Researcher: The target is a VapC toxin family PIN domain ribonuclease from Actinomycetota: MKAVVDASVAVSLMLNPSLRAISAQLAGYDSLHAPGHFDVECTSAFRKAMLRGSLTFEQFGRLALAVPLFPVRRHLIGDLVPRMVEISRNSTMYDAAYIALAEGLSADLISSDQRLRSVPGLRCRVLQLPANQT

The starting design is a 94-residue minibinder: QKDKEKEKEKKKIKNTILLILFFIYLYKEFFELDDDDDDDDDFLKIDEDEVEELMKELEDIKENSNNKEILEEYLKEFEKKMEKAEEYMDEKFQ

Here is the predicted structure of the unmutated complex.
């Protein structure tokens, strides 16, 4: 089974690694995948955290440079566009690319955004990582 | 049928190795940057116990002879990418 990993999930794991999420869920898949804008989304999230004072500039830089090492296979999205258009009324084009990729790979979509489950006509499961316990 | 099951097992081991190596790399990068106080607003939460558990999982993988060659292959690939990132970091953030 393959999984498509949303940038928000990857960002959360990079900021707060969890053995439970890594070994119990992500490692159980044969491979991890993302659309090509995944890297921009991750680095943008780290930049926003730096601008609001949650990260120093050096912390941001080291996180951003680590993003390309995150173990997902990156996909060009051109072939996904027809499916992205089909679902465009109910999602951003950024989210539509994730959905279309997951459908095309017969993969689970791992995302923290439960609203993606509401997109009509989904052909993939939308799952989230286990929450950290308090 | 056996060949397909063997290929699925290799893919899962590859995925596990890459995840473990990635997060060990992150720990090493942030241990040198985290010189702060013990506070509750720490946005970066690197738990040494989690890293120790990842290292233990990696050692368990190494002890299985079927996985050792897989680990060595992907370790070389990962180190090559890591060296490039660190070289850029040293030039940019000295």
């Amino acid at each position: 089974m393959k999984a498509v990993v949303d940038a928000s999930v990857a960002v959360s794991l990079m900021l707060n690694p969890s053995l439970r999420a890594i070994s119990a869920q992500l490692a159980g898949y044969d491979s991890l995948h993302a659309p090509g804008h995944f890297d921009v989304e991750c680095t943008s999230a780290f930049r926003k955290a730096m601008l609001r004072g949650s990260l120093t500039f050096e912390q941001f830089g080291r996180l951003a440079l680590a993003v390309p090492l995150f173990p997902v296979r990156r996909h060009l999205i051109g072939d996904l566009v027809p499916r992205m258009v089909e679902i465009s009324r109910n999602s951003t084009m950024y989210d539509a690319a994730y959905i279309a990729l997951a459908e095309g790979l017969s993969a689970d979509l791992i995302s923290s955004d439960q609203r993606l489950r509401s997109v009509p006509g989904l052909r993939c499961r939308v799952l989230q990582l286990p929450a950290n316990q308090t | 049928q056996k060949d397909k099951e063997k290929e699925k097992e290799k893919k899962k081991i590859k995925n596990t190795i890459l995840l473990i190596l990635f997060f060990i790399y992150l720990y090493k990068e942030f241990f040198e940057l985290d010189d702060d106080d013990d506070d509750d607003d720490d946005f970066l939460k690197i738990d040494e116990d989690e890293v120790e558990e990842l290292m233990k999982e990696l050692e368990d993988i190494k002890e299985n002879s079927n996985n050792k060659e897989i680990l060595e292959e992907y370790l070389k690939e990962f180190e090559k990418k890591m060296e490039k990132a660190e070289e850029y970091m040293d030039e940019k953030f000295q």

Where do they meet?

Modeller: All structures and binding effects here are computed predictions, not measurements. The site is largely helical and hydrophobic. The binder's first helix runs past target Asp30, Pro71, Met14 and Arg62. The following loop lies against target Leu15 and Leu55, the second helix meets target Leu19, and the third covers target Phe57, Leu65 and Leu69.

Researcher: What does Leu19Trp/Phe23Leu do in the binder's first helix?

Modeller: It ranks lower than the start. Trp19 reaches target Leu13 and Phe70 and hydrogen-bonds to the target's Ser23 backbone. But where Phe23 rested on target Leu13, Pro17 and Ile22, Leu23 only grazes target Ser23. The larger ring at 19 may not compensate for the one removed.

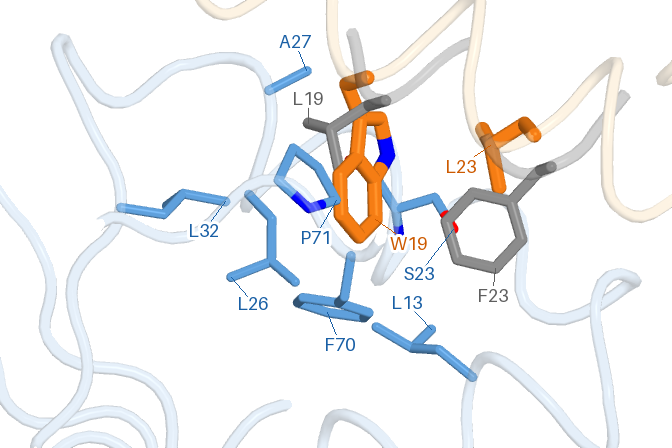
Leu19Trp/Phe23Leu near target Leu13, Ser23 and Phe70, with old side chains gray, new ones orange and target residues blue. Throughout, dashed lines are the polar contacts of just the one model drawn; the discussion ignores those that don't recur across predictions.

Researcher: And Phe22Gly/Phe43Leu, in the first helix and the loop?

Modeller: The predicted effect is strongly negative, and no reliable binding arrangement emerges. Phe22 normally sits among target Met14, Ala66, Leu69, Phe70 and Pro71, while Phe43 covers target Leu15 and Leu55. Glycine removes a whole side chain and favors helices poorly, making it a plausible cause, though neither mutation appears alone.

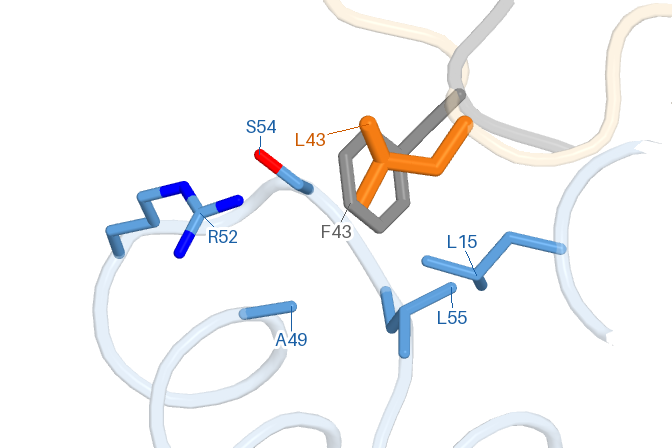
Phe43Leu beside target Leu15, Ala49 and Leu55.

Researcher: What about Asn15Ser/Ile46Val, also in that helix and loop?

Modeller: This is predicted to be damaging. Asn15 hydrogen-bonds to the backbone of target Leu26 and Tyr29, and the shorter serine loses those bonds, presumably for lack of reach. Val46 also gives up isoleucine's contact with target Pro17.

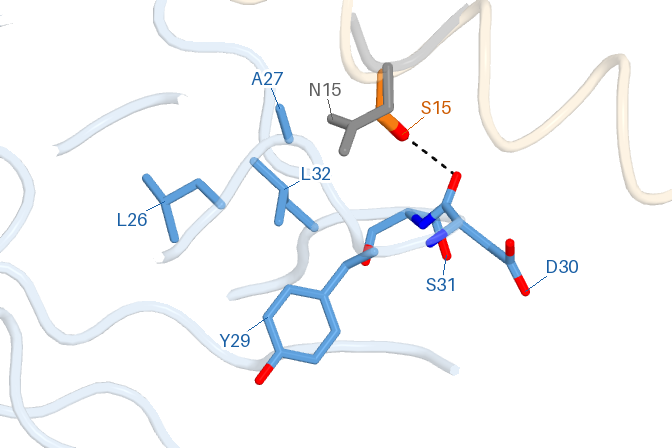
Asn15Ser near target Leu26, Tyr29 and Asp30.

Researcher: How does Lys11His/Leu54Ile fare, in the first and second helices?

Modeller: It ranks lower. His11 still touches target Asp30, and Ile54 still touches target Leu19. Binder Phe43 and Glu50 lose some packing elsewhere, but the contacts at the mutated positions offer no clear explanation.

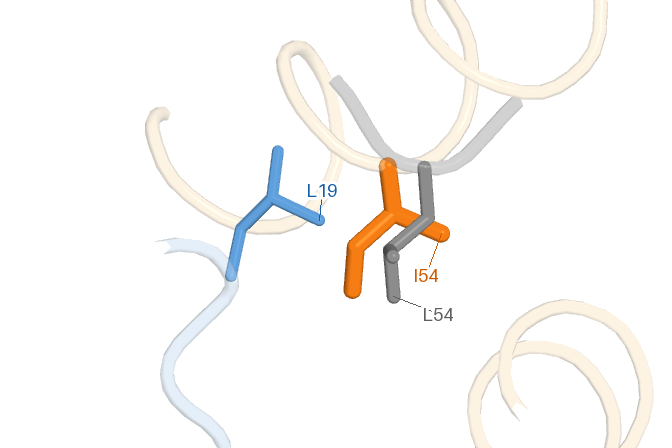
Leu54Ile beside target Leu19.

Researcher: Take Asn15Glu/Phe22Tyr/Leu26Tyr in the first helix, with Lys81Leu in the third.

Modeller: The combination is predicted to be very damaging, leaving the binder's placement uncertain. Glutamate cannot donate hydrogen bonds as Asn15 does, and the tyrosines add bulk and hydroxyls where Phe22 and Leu26 meet target Met14. Lys81 had rested on target Leu69. Without a dependable structure, any cause is conjecture.

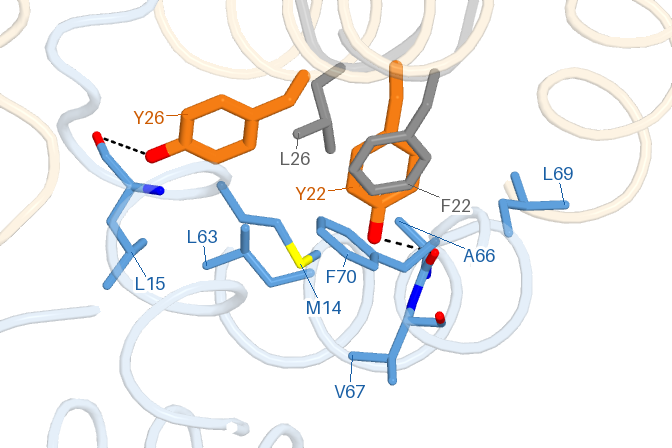
Phe22Tyr and Leu26Tyr near target Met14, Leu63 and Phe70.

Researcher: What happens with Tyr25Phe/Phe30Val, both in the first helix?

Modeller: The predicted effect is positive, and this becomes the running best. Phe25 keeps its contact with target Leu69, and Val30 keeps those with target Arg62 and Leu63. Binder Glu29 gains a backbone hydrogen bond to target Arg62, and binder Phe31 reaches target Pro17, although binder Lys14 approaches the similarly charged target Arg73. Shedding a hydroxyl and some bulk may let the helix settle better.

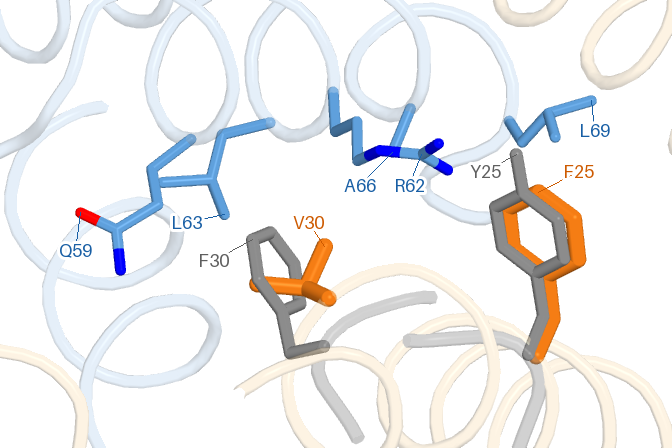
Tyr25Phe/Phe30Val with target Arg62, Leu63 and Leu69.

Researcher: From that design, what does Phe25Met/Lys81Ile do in the first and third helices?

Modeller: It ranks lower than the running best. Both positions touch target Leu69 before and after, while binder Phe93 loses target Arg62. Flexible methionine may cover the leucine less well than a ring, but the contacts do not settle the cause.

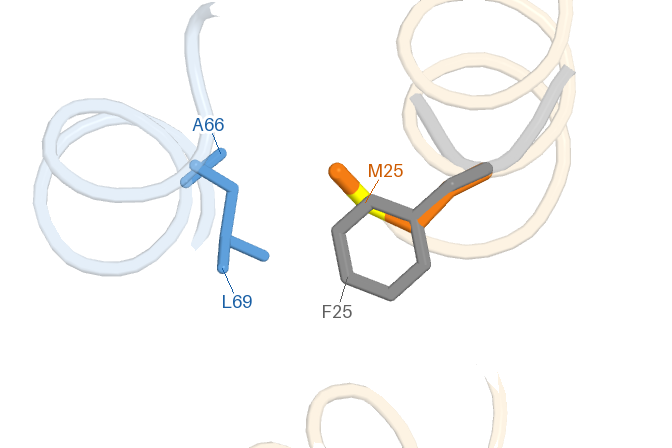
Phe25Met near target Ala66 and Leu69.

Researcher: Consider Asn15Leu/Phe43Ile/Leu44Met/Phe93Gln, spanning the first helix, loop and third helix.

Modeller: That ranks far lower. Leu15 touches the target but cannot make asparagine's side-chain hydrogen bonds. Of Phe43's partners, Ile43 retains only target Ser54, and Met44 loses target Gln59. Gln93 leaves the patch around target Phe57 and Gly61 that phenylalanine covered. These scattered losses probably add up.

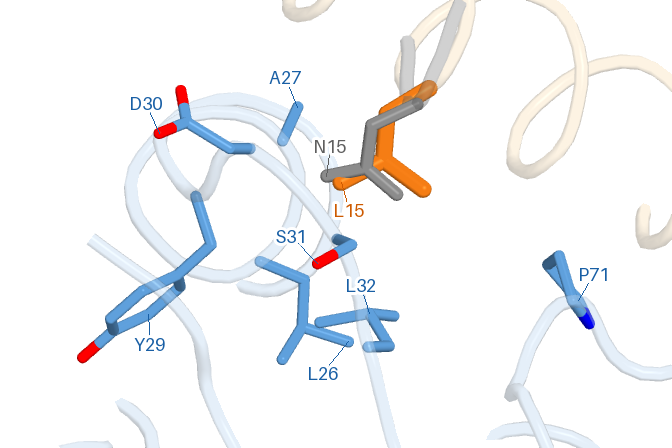
Asn15Leu near target Leu26, Ala27, Tyr29 and Leu32.

Researcher: And Lys12Phe/Phe22Tyr/Leu26Met in the first helix, with Phe43Tyr in the loop?

Modeller: The predicted effect is strongly negative. Phe12 shifts from target Asp30 to Ala27 and Gly28. Tyr22 hydrogen-bonds to the backbone of target Ala66 but loses target Met14, while Met26 and Tyr43 keep their predecessors' partners. A hydroxyl may suit the hydrophobic pocket around 22 poorly, though its share is unknown.

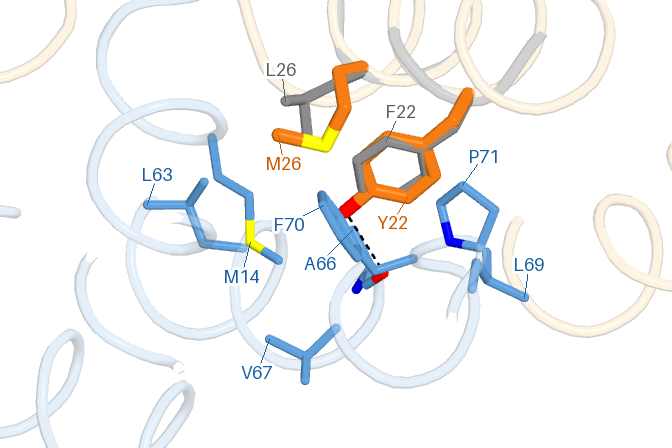
Phe22Tyr and Leu26Met among target Met14, Ala66 and Phe70.

Researcher: What of Asp42Thr/Phe43Asp in the loop, with Ala85Val/Lys92Met in the third helix?

Modeller: This is predicted to be advantageous, and the new running best carries all four. Asp43 gives up phenylalanine's contacts with target Ala49 and Leu55 but still touches target Leu15. It adds a salt bridge to target Arg52 and hydrogen bonds to target Ser54, including one between backbones. Thr42 only brushes the surface.

Val85 packs against target Leu65 and Leu69, where alanine hardly reached, and Met92 meets target Leu65, where lysine had no stable contact. Polar pairing in the loop and hydrophobic coverage along the helix could both contribute.

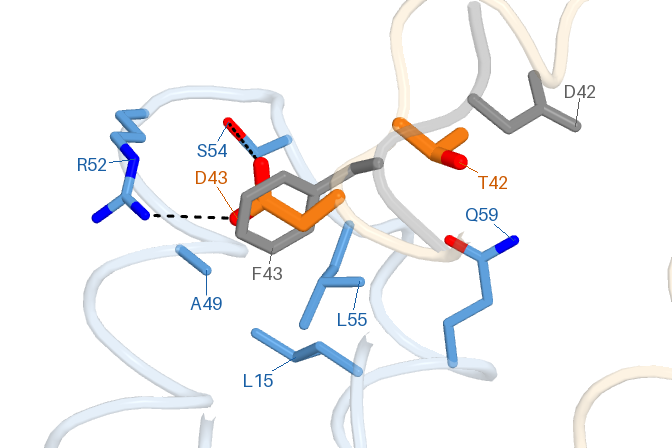
Asp42Thr/Phe43Asp beside target Leu15, Arg52 and Ser54.

Researcher: How about Lys11Glu/Ile46Val, in the first helix and loop?

Modeller: It is predicted to be tolerated, with about the same rank, so the running best stays. Glu11 touches target Asp30 despite the charge reversal, and Val46 again loses target Pro17. Neither original side chain seems essential, which points toward Asn15Ser as the likelier cost in the earlier Ile46Val round.

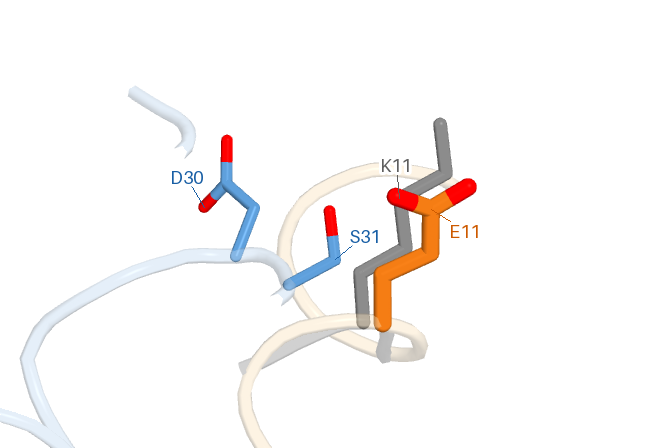
Lys11Glu next to target Asp30 and Ser31.

Researcher: What comes of Phe22Val/Thr42Gln/Leu44Ile/Met82Phe, across the first helix, loop and third helix?

Modeller: It ranks far lower, and the complex has no trustworthy geometry. Thr42 and Met82 were marginal contacts, whereas Leu44 lay against target Leu15, Leu55 and Gln59. Valine is probably too small for the space Phe22 fills between target Met14 and Phe70, although the other mutations may contribute.

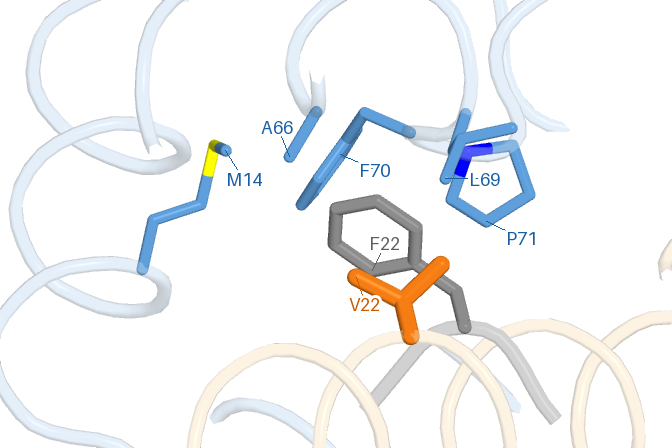
Phe22Val near target Met14, Leu69, Phe70 and Pro71.

Researcher: And Leu26Met/Met89Phe, in the first and third helices?

Modeller: The pair is predicted to be severely damaging. Yet Met26 keeps target Met14 and adds target Leu63, and Phe89 retains target Arg62 and Leu65. The contacts do not account for the drop. Side-chain shape may matter more here than the number of neighbors.

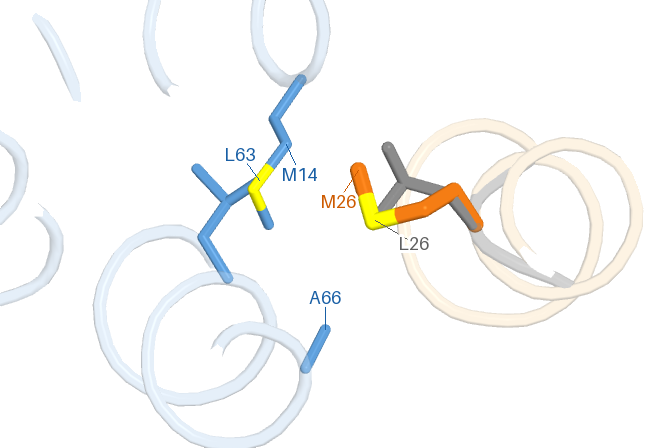
Leu26Met with target Met14, Leu63 and Ala66.

Researcher: What does Glu29Trp/Asp41Thr do, in the first helix and loop?

Modeller: Its predicted effect is negative. Trp29 packs against target Arg62 and hydrogen-bonds with it, but cannot keep glutamate's salt bridge. Position 41 stays marginal, near target Ser54. Binder Thr16, Phe31 and Leu54 also lose contacts, so the bulky ring may shift the fit as well as removing a charge.

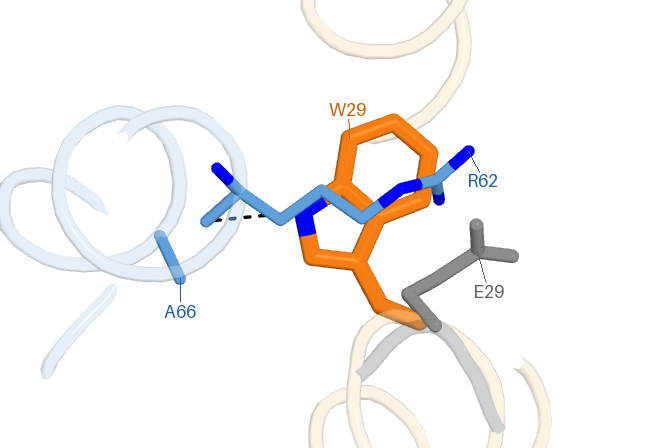
Glu29Trp beside target Arg62 and Ala66.

Researcher: How does Phe23Leu/Val30Glu/Glu50Asp/Lys81Glu fare, touching all three helices?

Modeller: It ranks much lower. Leu23 loses target Ile22 and Phe70, Glu30 leaves target Arg62 and Leu63, Asp50 loses target Leu19, and Glu81 scarcely reaches target Leu69. Binder Tyr27 and Glu53 gain polar contacts, but these apparently cannot offset the lost packing. An acid near an arginine does not guarantee a salt bridge.

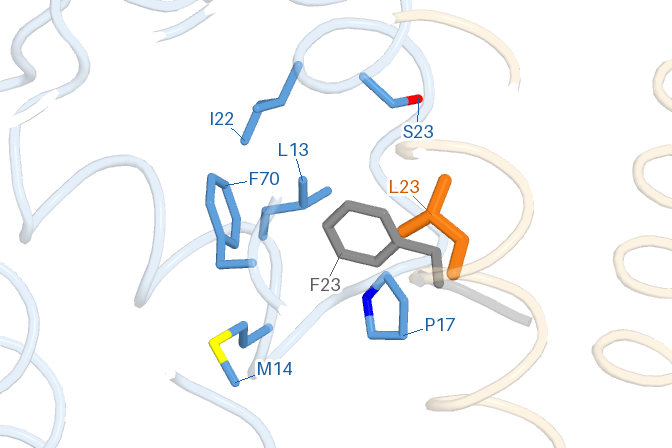
Phe23Leu near target Leu13, Pro17, Ile22 and Phe70.

Researcher: Take Glu53Tyr in the second helix, with Lys81Ile/Met89Phe/Phe93Ser in the third.

Modeller: The predicted effect is heavily negative. Tyr53 and Ile81 keep target Leu19 and Leu69 respectively, and Phe89 adds target Gly61. Ser93, however, abandons phenylalanine's patch on target Phe57, Glu58, Gly61 and Arg62. As with glutamine, a polar residue seems unable to replace that ring, though Met89Phe is also a suspect.

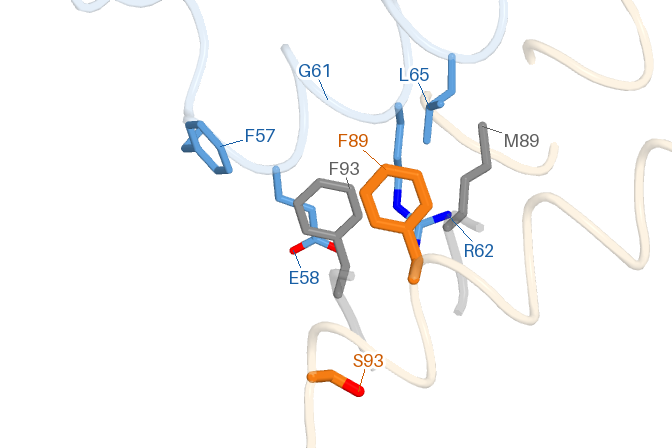
Met89Phe and Phe93Ser near target Phe57, Gly61, Arg62 and Leu65.

Researcher: What about Thr42Gln/Met89Leu, in the loop and third helix?

Modeller: This is predicted to be damaging. Gln42 remains peripheral, near target Ser54, and Leu89 keeps target Arg62 and Leu65, while binder Phe31 loses target Leu15. Methionine's unbranched chain may fit better than leucine or phenylalanine, but the contacts do not show why.

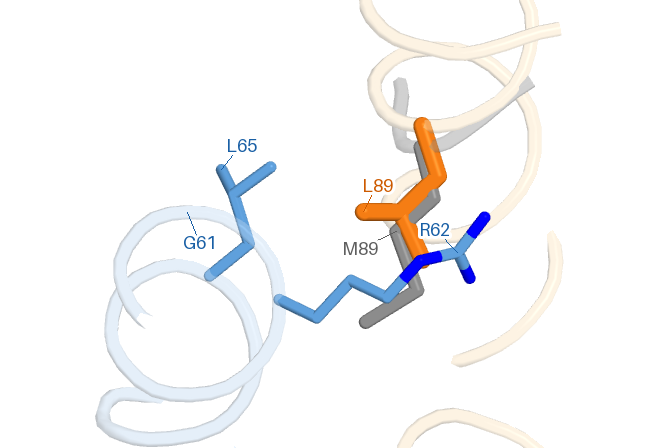
Met89Leu with target Gly61, Arg62 and Leu65.

Researcher: And Ile17Val/Glu29Asp/Thr42Ser/Glu50Asp, across the first two helices and the loop?

Modeller: The set is predicted to be tolerated, ranking about level with the running best without replacing it. Position 17 has no lasting target contact either way, and Ser42 stays marginal. Asp50 loses target Ser18 but this time keeps the hydrogen bond to target Leu19's backbone. Asp29 retains the backbone hydrogen bond to target Arg62 without the salt bridge, suggesting that losing the bridge does not by itself explain the Glu29Trp round.

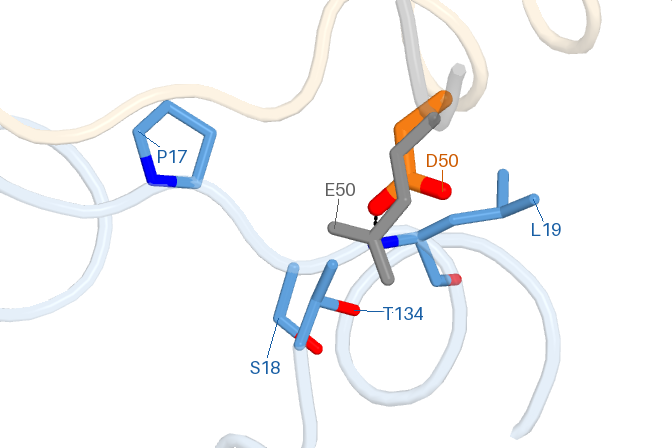
Glu50Asp near target Pro17, Ser18 and Leu19.

Researcher: Which design is best overall?

Modeller: The one carrying Tyr25Phe/Phe30Val/Asp42Thr/Phe43Asp/Ala85Val/Lys92Met. It ranks far higher than the start, and its interface is predicted with confidence: QKDKEKEKEKKKIKNTILLILFFIFLYKEVFELDDDDDDDDTDLKIDEDEVEELMKELEDIKENSNNKEILEEYLKEFEKKMEKVEEYMDEMFQ

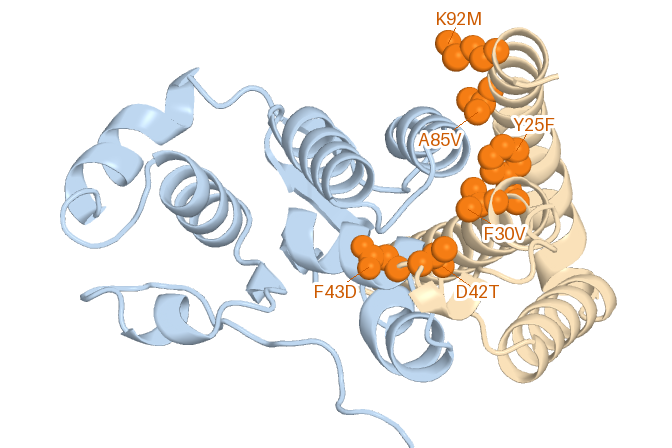
The whole final complex, with the target pale blue, the binder pale orange and side chains that differ from the start as orange spheres.

Researcher: What does this target want from a binder?

Modeller: Mutations always come in groups here, so individual preferences are inferences. In the binder's first helix, the predictions favor Phe22 between target Met14 and Phe70, Phe23 against target Leu13 and Ile22, and Leu26 on target Met14. They also favor Phe25 over target Leu69, compact Val30 by target Leu63, and Asn15 hydrogen-bonding to the target backbone.

In the loop, they favor Asp43 pairing with target Arg52 and Ser54, next to Leu44 on target Leu15 and Leu55. In the third helix, hydrophobic Val85, Met89 and Met92 cover target Leu65, and aromatic Phe93 covers the patch by target Phe57.

Binder positions 11, 17, 42, 46 and 50 appear to have some latitude, and 29 accepts either acid. The predictions argue against shrinking the rings at 22 and 23, adding a hydroxyl at 22, losing the hydrogen bonds at 15, or placing bulk at 29, an acid at 30 or a polar residue at 93. Even hydrophobic substitutions at 26 and 89 deserve caution, because keeping the same neighbors does not ensure the same predicted binding.